The target is the Ben and cat operon transcriptional regulator from Bacillota, possibly a single domain of it: MELRLLRYFLTVAKEQSFTKAAEQLYITQPTLSRQMAAFEEKLGVTLFIRSGKKVSLTDEGILLKRIERDNIDKYKKSL

The starting antibody Fv, with each chain numbered sequentially (H: heavy, L: light, target residues unprefixed): VH: QVQLQQSGAELVKPGASVKLSCKASGYDITFYTMYWVKQRPGQGLEWIGEISAFSGRTNFNEKFKSKATLTVDKSSSTAYMQLSSLTSEDSAVYYCTRNKFFSYWGQGTLVTVSA VL: DIQMTQSPASLSVSVGETVTITCRASENIYEVIAWYQQKQGKSPQLLVYALDELADGVPSRFSGSGSGTQYSLKINSLQSEDFGSYYCQHGLRTPPTFGGGTKLEIK

Co-folded model of the target and the binder:
Amino acid sequence: MELRLLRYFLTVAKEQSFTKAAEQLYITQPTLSRQMAAFEEKLGVTLFIRSGKKVSLTDEGILLKRIERDNIDKYKKSL
Amino acid sequence: QVQLQQSGAELVKPGASVKLSCKASGYDITFYTMYWVKQRPGQGLEWIGEISAFSGRTNFNEKFKSKATLTVDKSSSTAYMQLSSLTSEDSAVYYCTRNKFFSYWGQGTLVTVSA
Amino acid sequence: DIQMTQSPASLSVSVGETVTITCRASENIYEVIAWYQQKQGKSPQLLVYALDELADGVPSRFSGSGSGTQYSLKINSLQSEDFGSYYCQHGLRTPPTFGGGTKLEIK
């Protein structure tokens, strides 16, 4: 369970932008983008829809957003 | 151990449809996104689309949106891809894969479209 | 769609040599790139993802690097089992696309 990755995810979800989220988190956009992609890889689900200009969440992403940050293991179990 | 077992080779006529299967074992298919990839002989790889067994959500490469239909049968742990209105351009090996960076692959299903 | 241009198309090298395969993306992919190996008659297998993360069981002689639009896969001290085709792939957005491939042959 990685609280840092969950924080990154929630910030991207809030800002609907990897650029703005990276600025808020004080990290580079490439770092944020590839860490979120690796996070999706490890979970085995797609969390973001990036086919347009604005980033949005899949249904799996919406479920994760609703789960408390300390419960990422519960999220994987509930899937 | 995750395994994706695909259905056998298909020889079909132009204009027909074919339904390919991908049976998952070693994990609960309900909780993972399944992806489909096309590889033609002498050509590269093309992403077709994805399906979430959790929500039924699909997303497609626009090139394949009218060609491919993705479904999942949770009770049999099997994902399906139907290819419609087949032409010689559809002759290829089709893979099912799991995870964003395709860390698990089925063995592939050869589809040959021949008059 | 983002175009991935891979070079060289083929390469003939000896065991023990160091190989570099490159990919150029038509736009910034923010290091969201993967590399695959495909042996003749087999499915592709993931080597490197998210720029420089080695997939499970992949030896450390493989490494990924790059930024922006320019990316590379490096194979140090090539082994006989490394022959096959190699593909890059961006995972930035839908659709993910692949490079045209590099066929790696023994000299």

All structures and effects here came from comparing computed models, not from measurement.

## Variant 1: H:Y32→D and H:F54→N

H:Y32 rested on target G44, while H:F54 lay across D59, E60 and L63. With both mutations in place, the target was predicted to be engaged far worse than by the starting design, which remained the template. No reliable pose emerged. Small polar groups probably could not replace the packing of the rings, though neither mutation was tested alone.

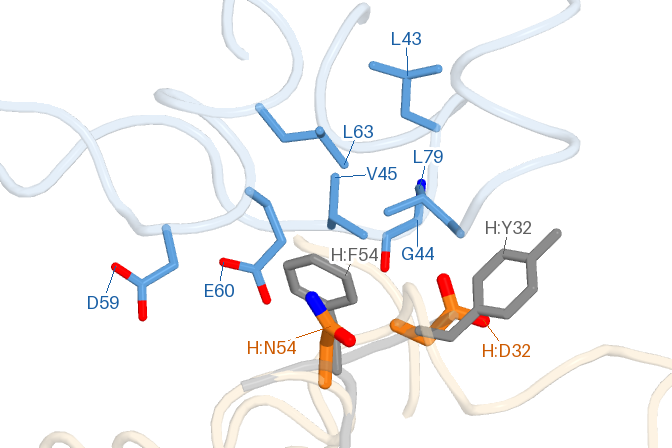
H:Y32→D and H:F54→N laid onto the earlier pose, with old side chains gray, new ones orange, and target residues including G44, D59, E60 and L63 blue. Dashes in these pictures mark polar contacts in a single prediction; some don't hold up in repeat predictions, and the text doesn't count them.

## Variant 2: H:R57→K and L:E31→R

H:R57 touched T58 and paired with E60; L:E31 touched P30 and paired with R34. According to the model, the mutations sharply decreased binding, leaving the pose uncertain. Lysine keeps its predecessor's charge, so the charge reversal facing R34 was the likelier cause.

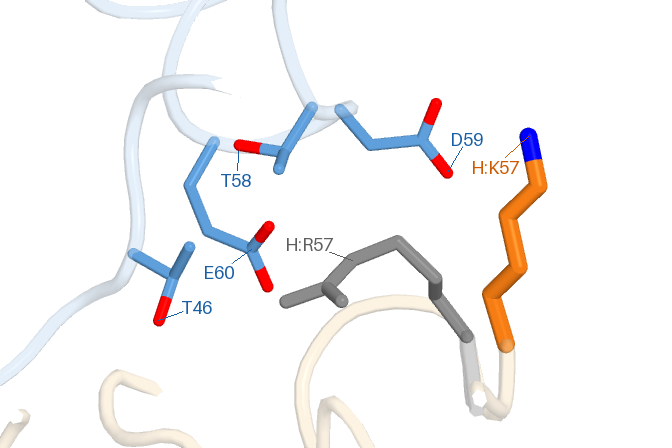
H:R57→K beside target T58, D59 and E60.

## Variant 3: H:F31→L and L:Y30→D

H:F31 leaned on S78 and L79, and L:Y30 on Q29 and P30. The computed outcome was positive for binding, and this became the template. L:D30 kept that packing and added hydrogen bonds to Q29 and S33, whereas H:L31 only grazed L43 to V45. H:E50 also gained a hydrogen bond to T46. A short carboxylate plausibly suits the polar side chains of this helix, although the two mutations' contributions could not be separated.

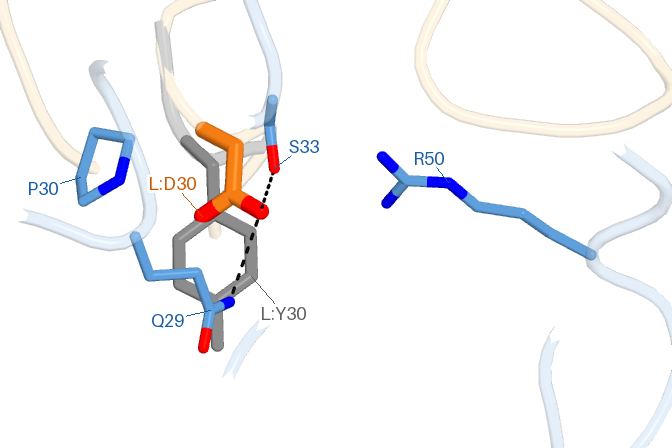
L:Y30→D with target Q29, P30 and S33.

## Variant 4: L:E31→R and L:L92→Q

L:E31 formed the salt bridge to R34, and L:L92 brushed R50. Per the model, this pair probably impaired recognition severely. L:R31 put positive charge next to R34, while L:Q92 made only glancing contacts. Repulsion seemed the likely problem, and a new bridge from L:D52 to R34 did not rescue the design.

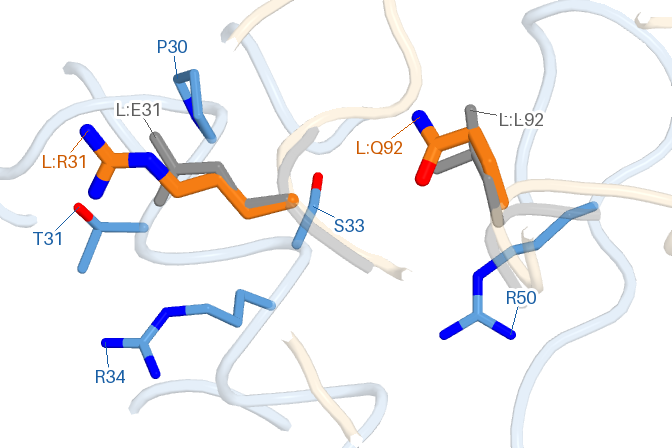
L:E31→R and L:L92→Q near target S33, R34 and R50.

## Variant 5: H:T33→N and L:D30→Y

H:T33 shared a backbone hydrogen bond with G44, and L:D30 bonded to Q29 and S33. The binder bearing both mutations was expected to stick far worse than the template, and could not be placed with confidence. Losing the aspartate's bonds may have contributed, but the starting design had docked with tyrosine here, so H:N33 was also suspect.

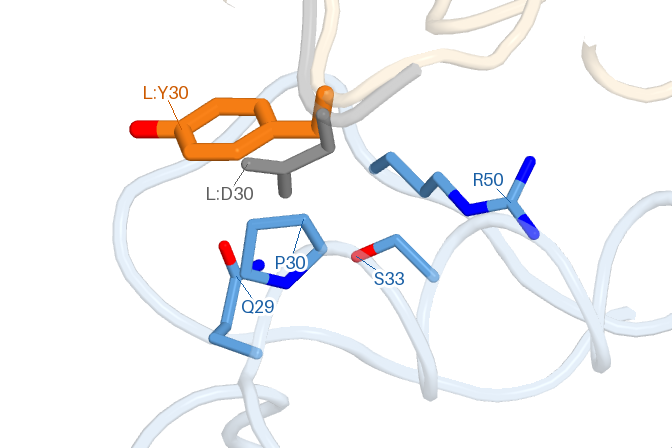
L:D30→Y beside target Q29, P30 and S33.

## Variant 6: H:T30→S and H:Y35→K

H:T30 had no lasting contact with the target, while H:Y35 hydrogen-bonded to T46. The prediction for the pair: a better binder, and the new template. Neither new side chain held a steady contact. H:Y32 gained packing on V45 and H:K100 on E41, while the bonds from H:T33 to G44 and H:E50 to T46 disappeared. These contacts did not clearly explain the gain.

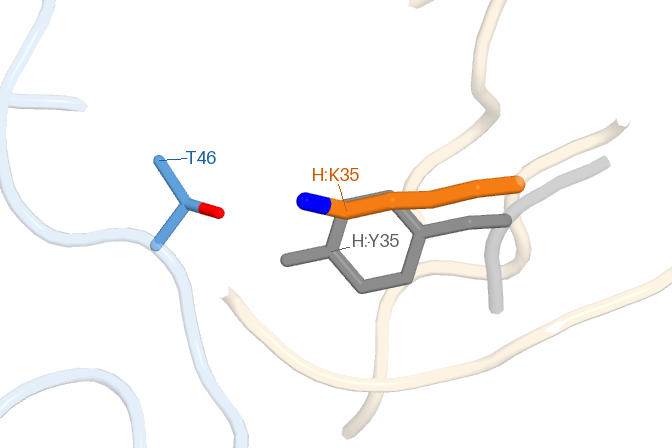
H:Y35→K with target T46.

## Variant 7: H:F101→W and L:V32→H

H:F101 sat against A37 and E41, its backbone bonded to the latter, and L:V32 touched S33, R34 and A37. With these mutations in place, modelled engagement fell far below the template's, and no dependable pose was found. Both original residues met the helix at A37, where there may be little room for larger rings.

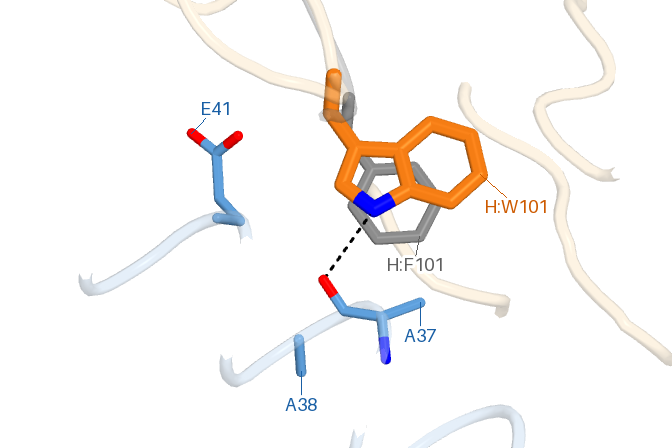
H:F101→W beside target A37, A38 and E41.

## Variant 8: L:R93→W

L:R93, in the third light-chain loop, lay against target R50. According to the structural model, tryptophan increased binding, and it was carried forward. L:W93 kept R50 and spread onto K53, K54 and V55. Its neighbour L:T94 gained a hydrogen bond to the R50 backbone and contact with S51, though H:K100 lost its salt bridge to E40. A broad neutral ring probably suits this basic patch because it can cover the long aliphatic stems without adding positive charge.

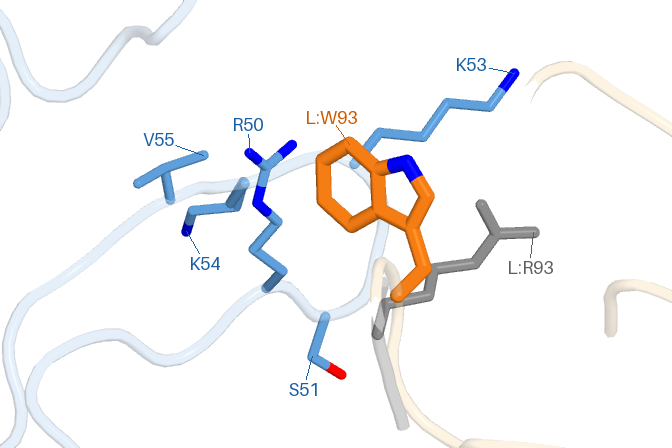
L:R93→W with target R50, S51, K53, K54 and V55.

## Variant 9: H:N99→Y and L:E31→A

H:N99 hydrogen-bonded to both the backbone and side chain of E41; L:E31 touched P30 and bridged to R34. Computed against the template, the outcome was strongly negative. H:Y99 lay on E41 and G44 without those bonds, and L:A31 scarcely reached R34, which again paired with L:D52. Giving up two polar anchors at once was the probable cost.

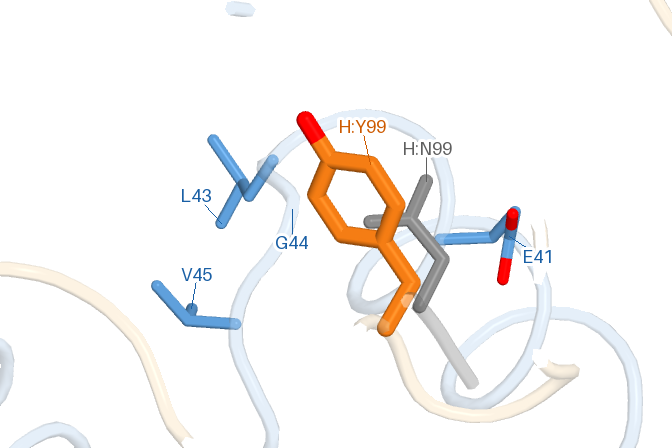
H:N99→Y near target E41 and G44.

## Variant 10: H:L31→W and H:F54→R

H:L31 only skimmed V45, whereas H:F54 covered D59, E60 and L63. The model suggested that these mutations greatly impaired recognition. H:W31 reached L63, S78 and L79 and bonded to the S78 backbone, but H:R54 hardly met D59, and H:S52 lost its bond to E60. Despite its acidity, this patch seemed to prefer a ring to a positive charge at H:54, a loss that may have masked any benefit from the tryptophan.

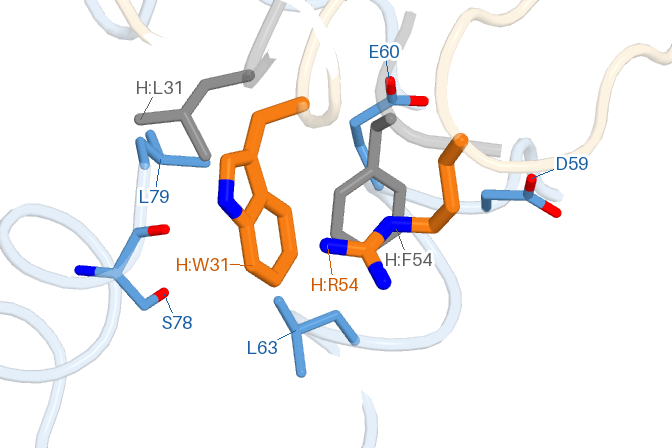
H:L31→W and H:F54→R with target D59, E60, L63, S78 and L79.

## Variant 11: H:F101→M and L:D30→Q

H:F101 contacted A37 and E41, while L:D30 touched P30 and bonded to Q29 and S33. The binder bearing this pair was predicted to hold the target far less well than the template. H:M101 merely grazed E41, and L:Q30 kept the S33 bond but lost the Q29 bond and the P30 contact. The more flexible side chains probably fitted the helix less snugly.

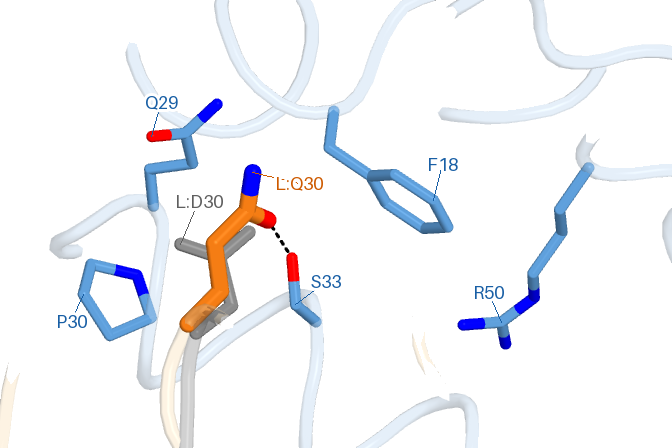
L:D30→Q beside target Q29, P30 and S33.

## Variant 12: H:F54→Y and H:R57→G

H:F54 lay over D59, E60 and L63, and in this template H:R57 paired with D59. The modelled result: a worse binder. H:Y54 retained E60 and L63 but not D59, and glycine offered no stable contact. Releasing D59 probably mattered, while keeping a ring may explain why the drop was milder than in the other H:54 variants.

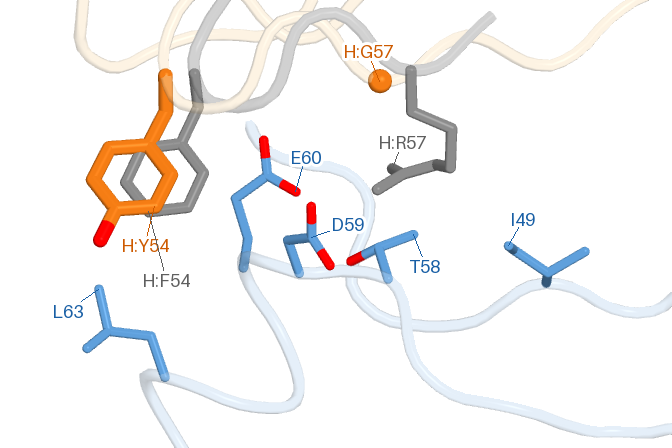
H:F54→Y and H:R57→G near target D59, E60 and L63.

## Variant 13: L:V32→N

L:V32 nestled against S33 and A37. With asparagine in its place, predicted engagement was far worse than the template's. L:N32 hydrogen-bonded to S33 but gave up the packing. Meanwhile L:D30 lost its own S33 bond and its packing on Q29, and L:E31 left P30. The amide may have competed for S33 and unsettled a loop that valine had kept seated.

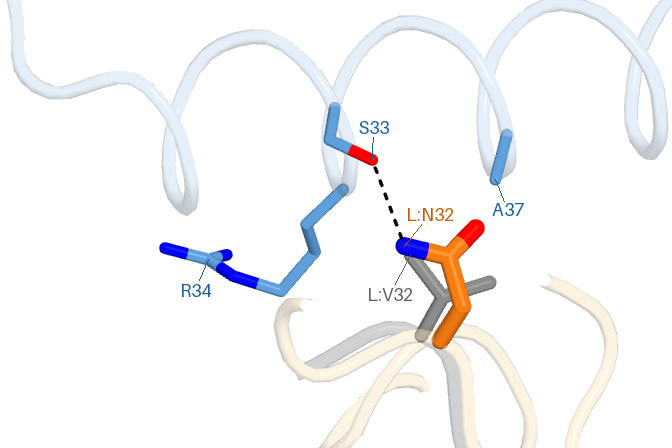
L:V32→N with target S33, R34 and A37.

## Variant 14: L:Y49→R

The framework residue L:Y49 rested on E41. According to the model, arginine decreased binding. It still touched E41 but formed no salt bridge. Several polar contacts returned in the heavy chain, while packing on A38, V45 and D59 was reduced. An unpaired charge was apparently a poor exchange for the ring.

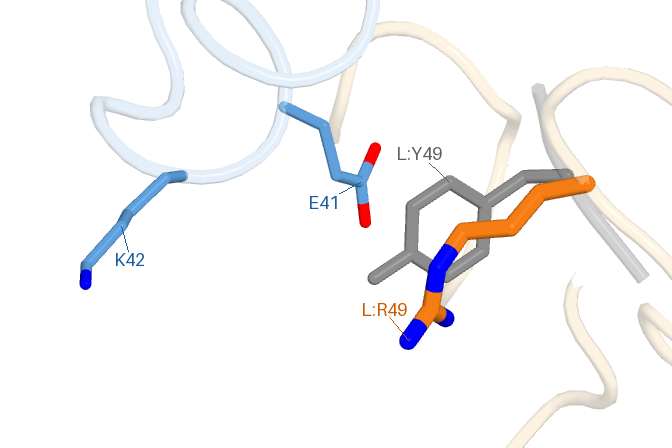
L:Y49→R beside target E41 and K42.

## Variant 15: H:K100→N and H:F101→H

Both original residues packed against A37 and E41 and bonded to E41 through their backbones; H:K100 also touched E40. The computed comparison with the template came out negative for binding. The backbone bonds survived, but the original packing went, H:H101 shifted to K42, and H:N99 lost its bonds to E41. The original side chains probably help position the whole loop around that glutamate.

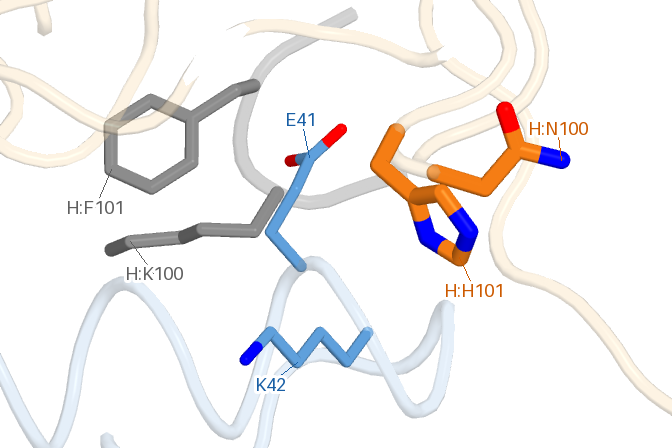
H:K100→N and H:F101→H near target E41 and K42, with the old binder laid onto the new pose.

## Variant 16: H:Y32→E and H:S52→R

H:Y32 lay on G44 and V45, and H:S52 hydrogen-bonded to E60. Per the model, the pair probably impaired recognition. H:E32 kept its predecessor's contacts, and H:R52 touched T58 and made a salt bridge to E60, but H:F54 came away from D59, E60 and L63. The bulky arginine may have won its bridge by displacing the neighbouring ring.

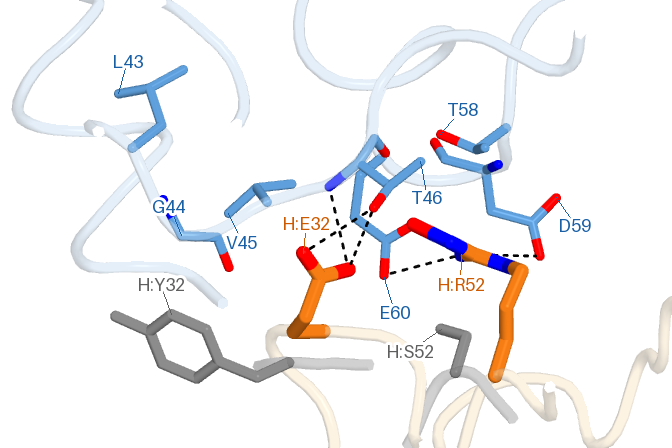
H:Y32→E and H:S52→R with target G44, V45, T58 and E60.

## What the predictions favor

The best design was variant 8, carrying H:T30→S, H:F31→L, H:Y35→K, L:Y30→D and L:R93→W. It was predicted to bind far better than the starting design, with a confidently modelled interface.

Its sequence: VH: QVQLQQSGAELVKPGASVKLSCKASGYDISLYTMKWVKQRPGQGLEWIGEISAFSGRTNFNEKFKSKATLTVDKSSSTAYMQLSSLTSEDSAVYYCTRNKFFSYWGQGTLVTVSA VL: DIQMTQSPASLSVSVGETVTITCRASENIDEVIAWYQQKQGKSPQLLVYALDELADGVPSRFSGSGSGTQYSLKINSLQSEDFGSYYCQHGLWTPPTFGGGTKLEIK

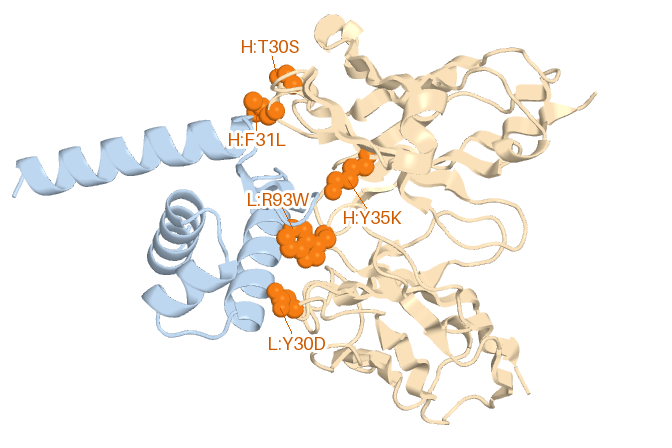
The final complex, with the target pale blue, the binder pale orange and side chains that differ from the start as orange spheres.

Along the target helix from Q29 to E41, the predictions favor a short hydrogen-bond acceptor at L:30, an acid at L:31 facing R34, and a compact hydrophobic residue at L:32. Around E41 they favor the hydrogen bonds of H:N99, supported by packing from H:K100, H:F101 and L:Y49.

Beyond that helix they favor aromatic rings: H:Y32 on G44 and V45, H:F54 on D59, E60 and L63, and L:W93 on the basic stretch from R50 to V55, the only gain traced to a single mutation. Beside H:F54, small H:S52 and basic H:R57 supply partners for the target's acids, though the evidence for these, as for most positions, came from paired mutations.

The models argue against positive charge facing R34, polar or bulky replacements near A37, and arginine introduced simply because an acid is nearby. On this surface, a new hydrogen bond or salt bridge seldom made up for lost packing.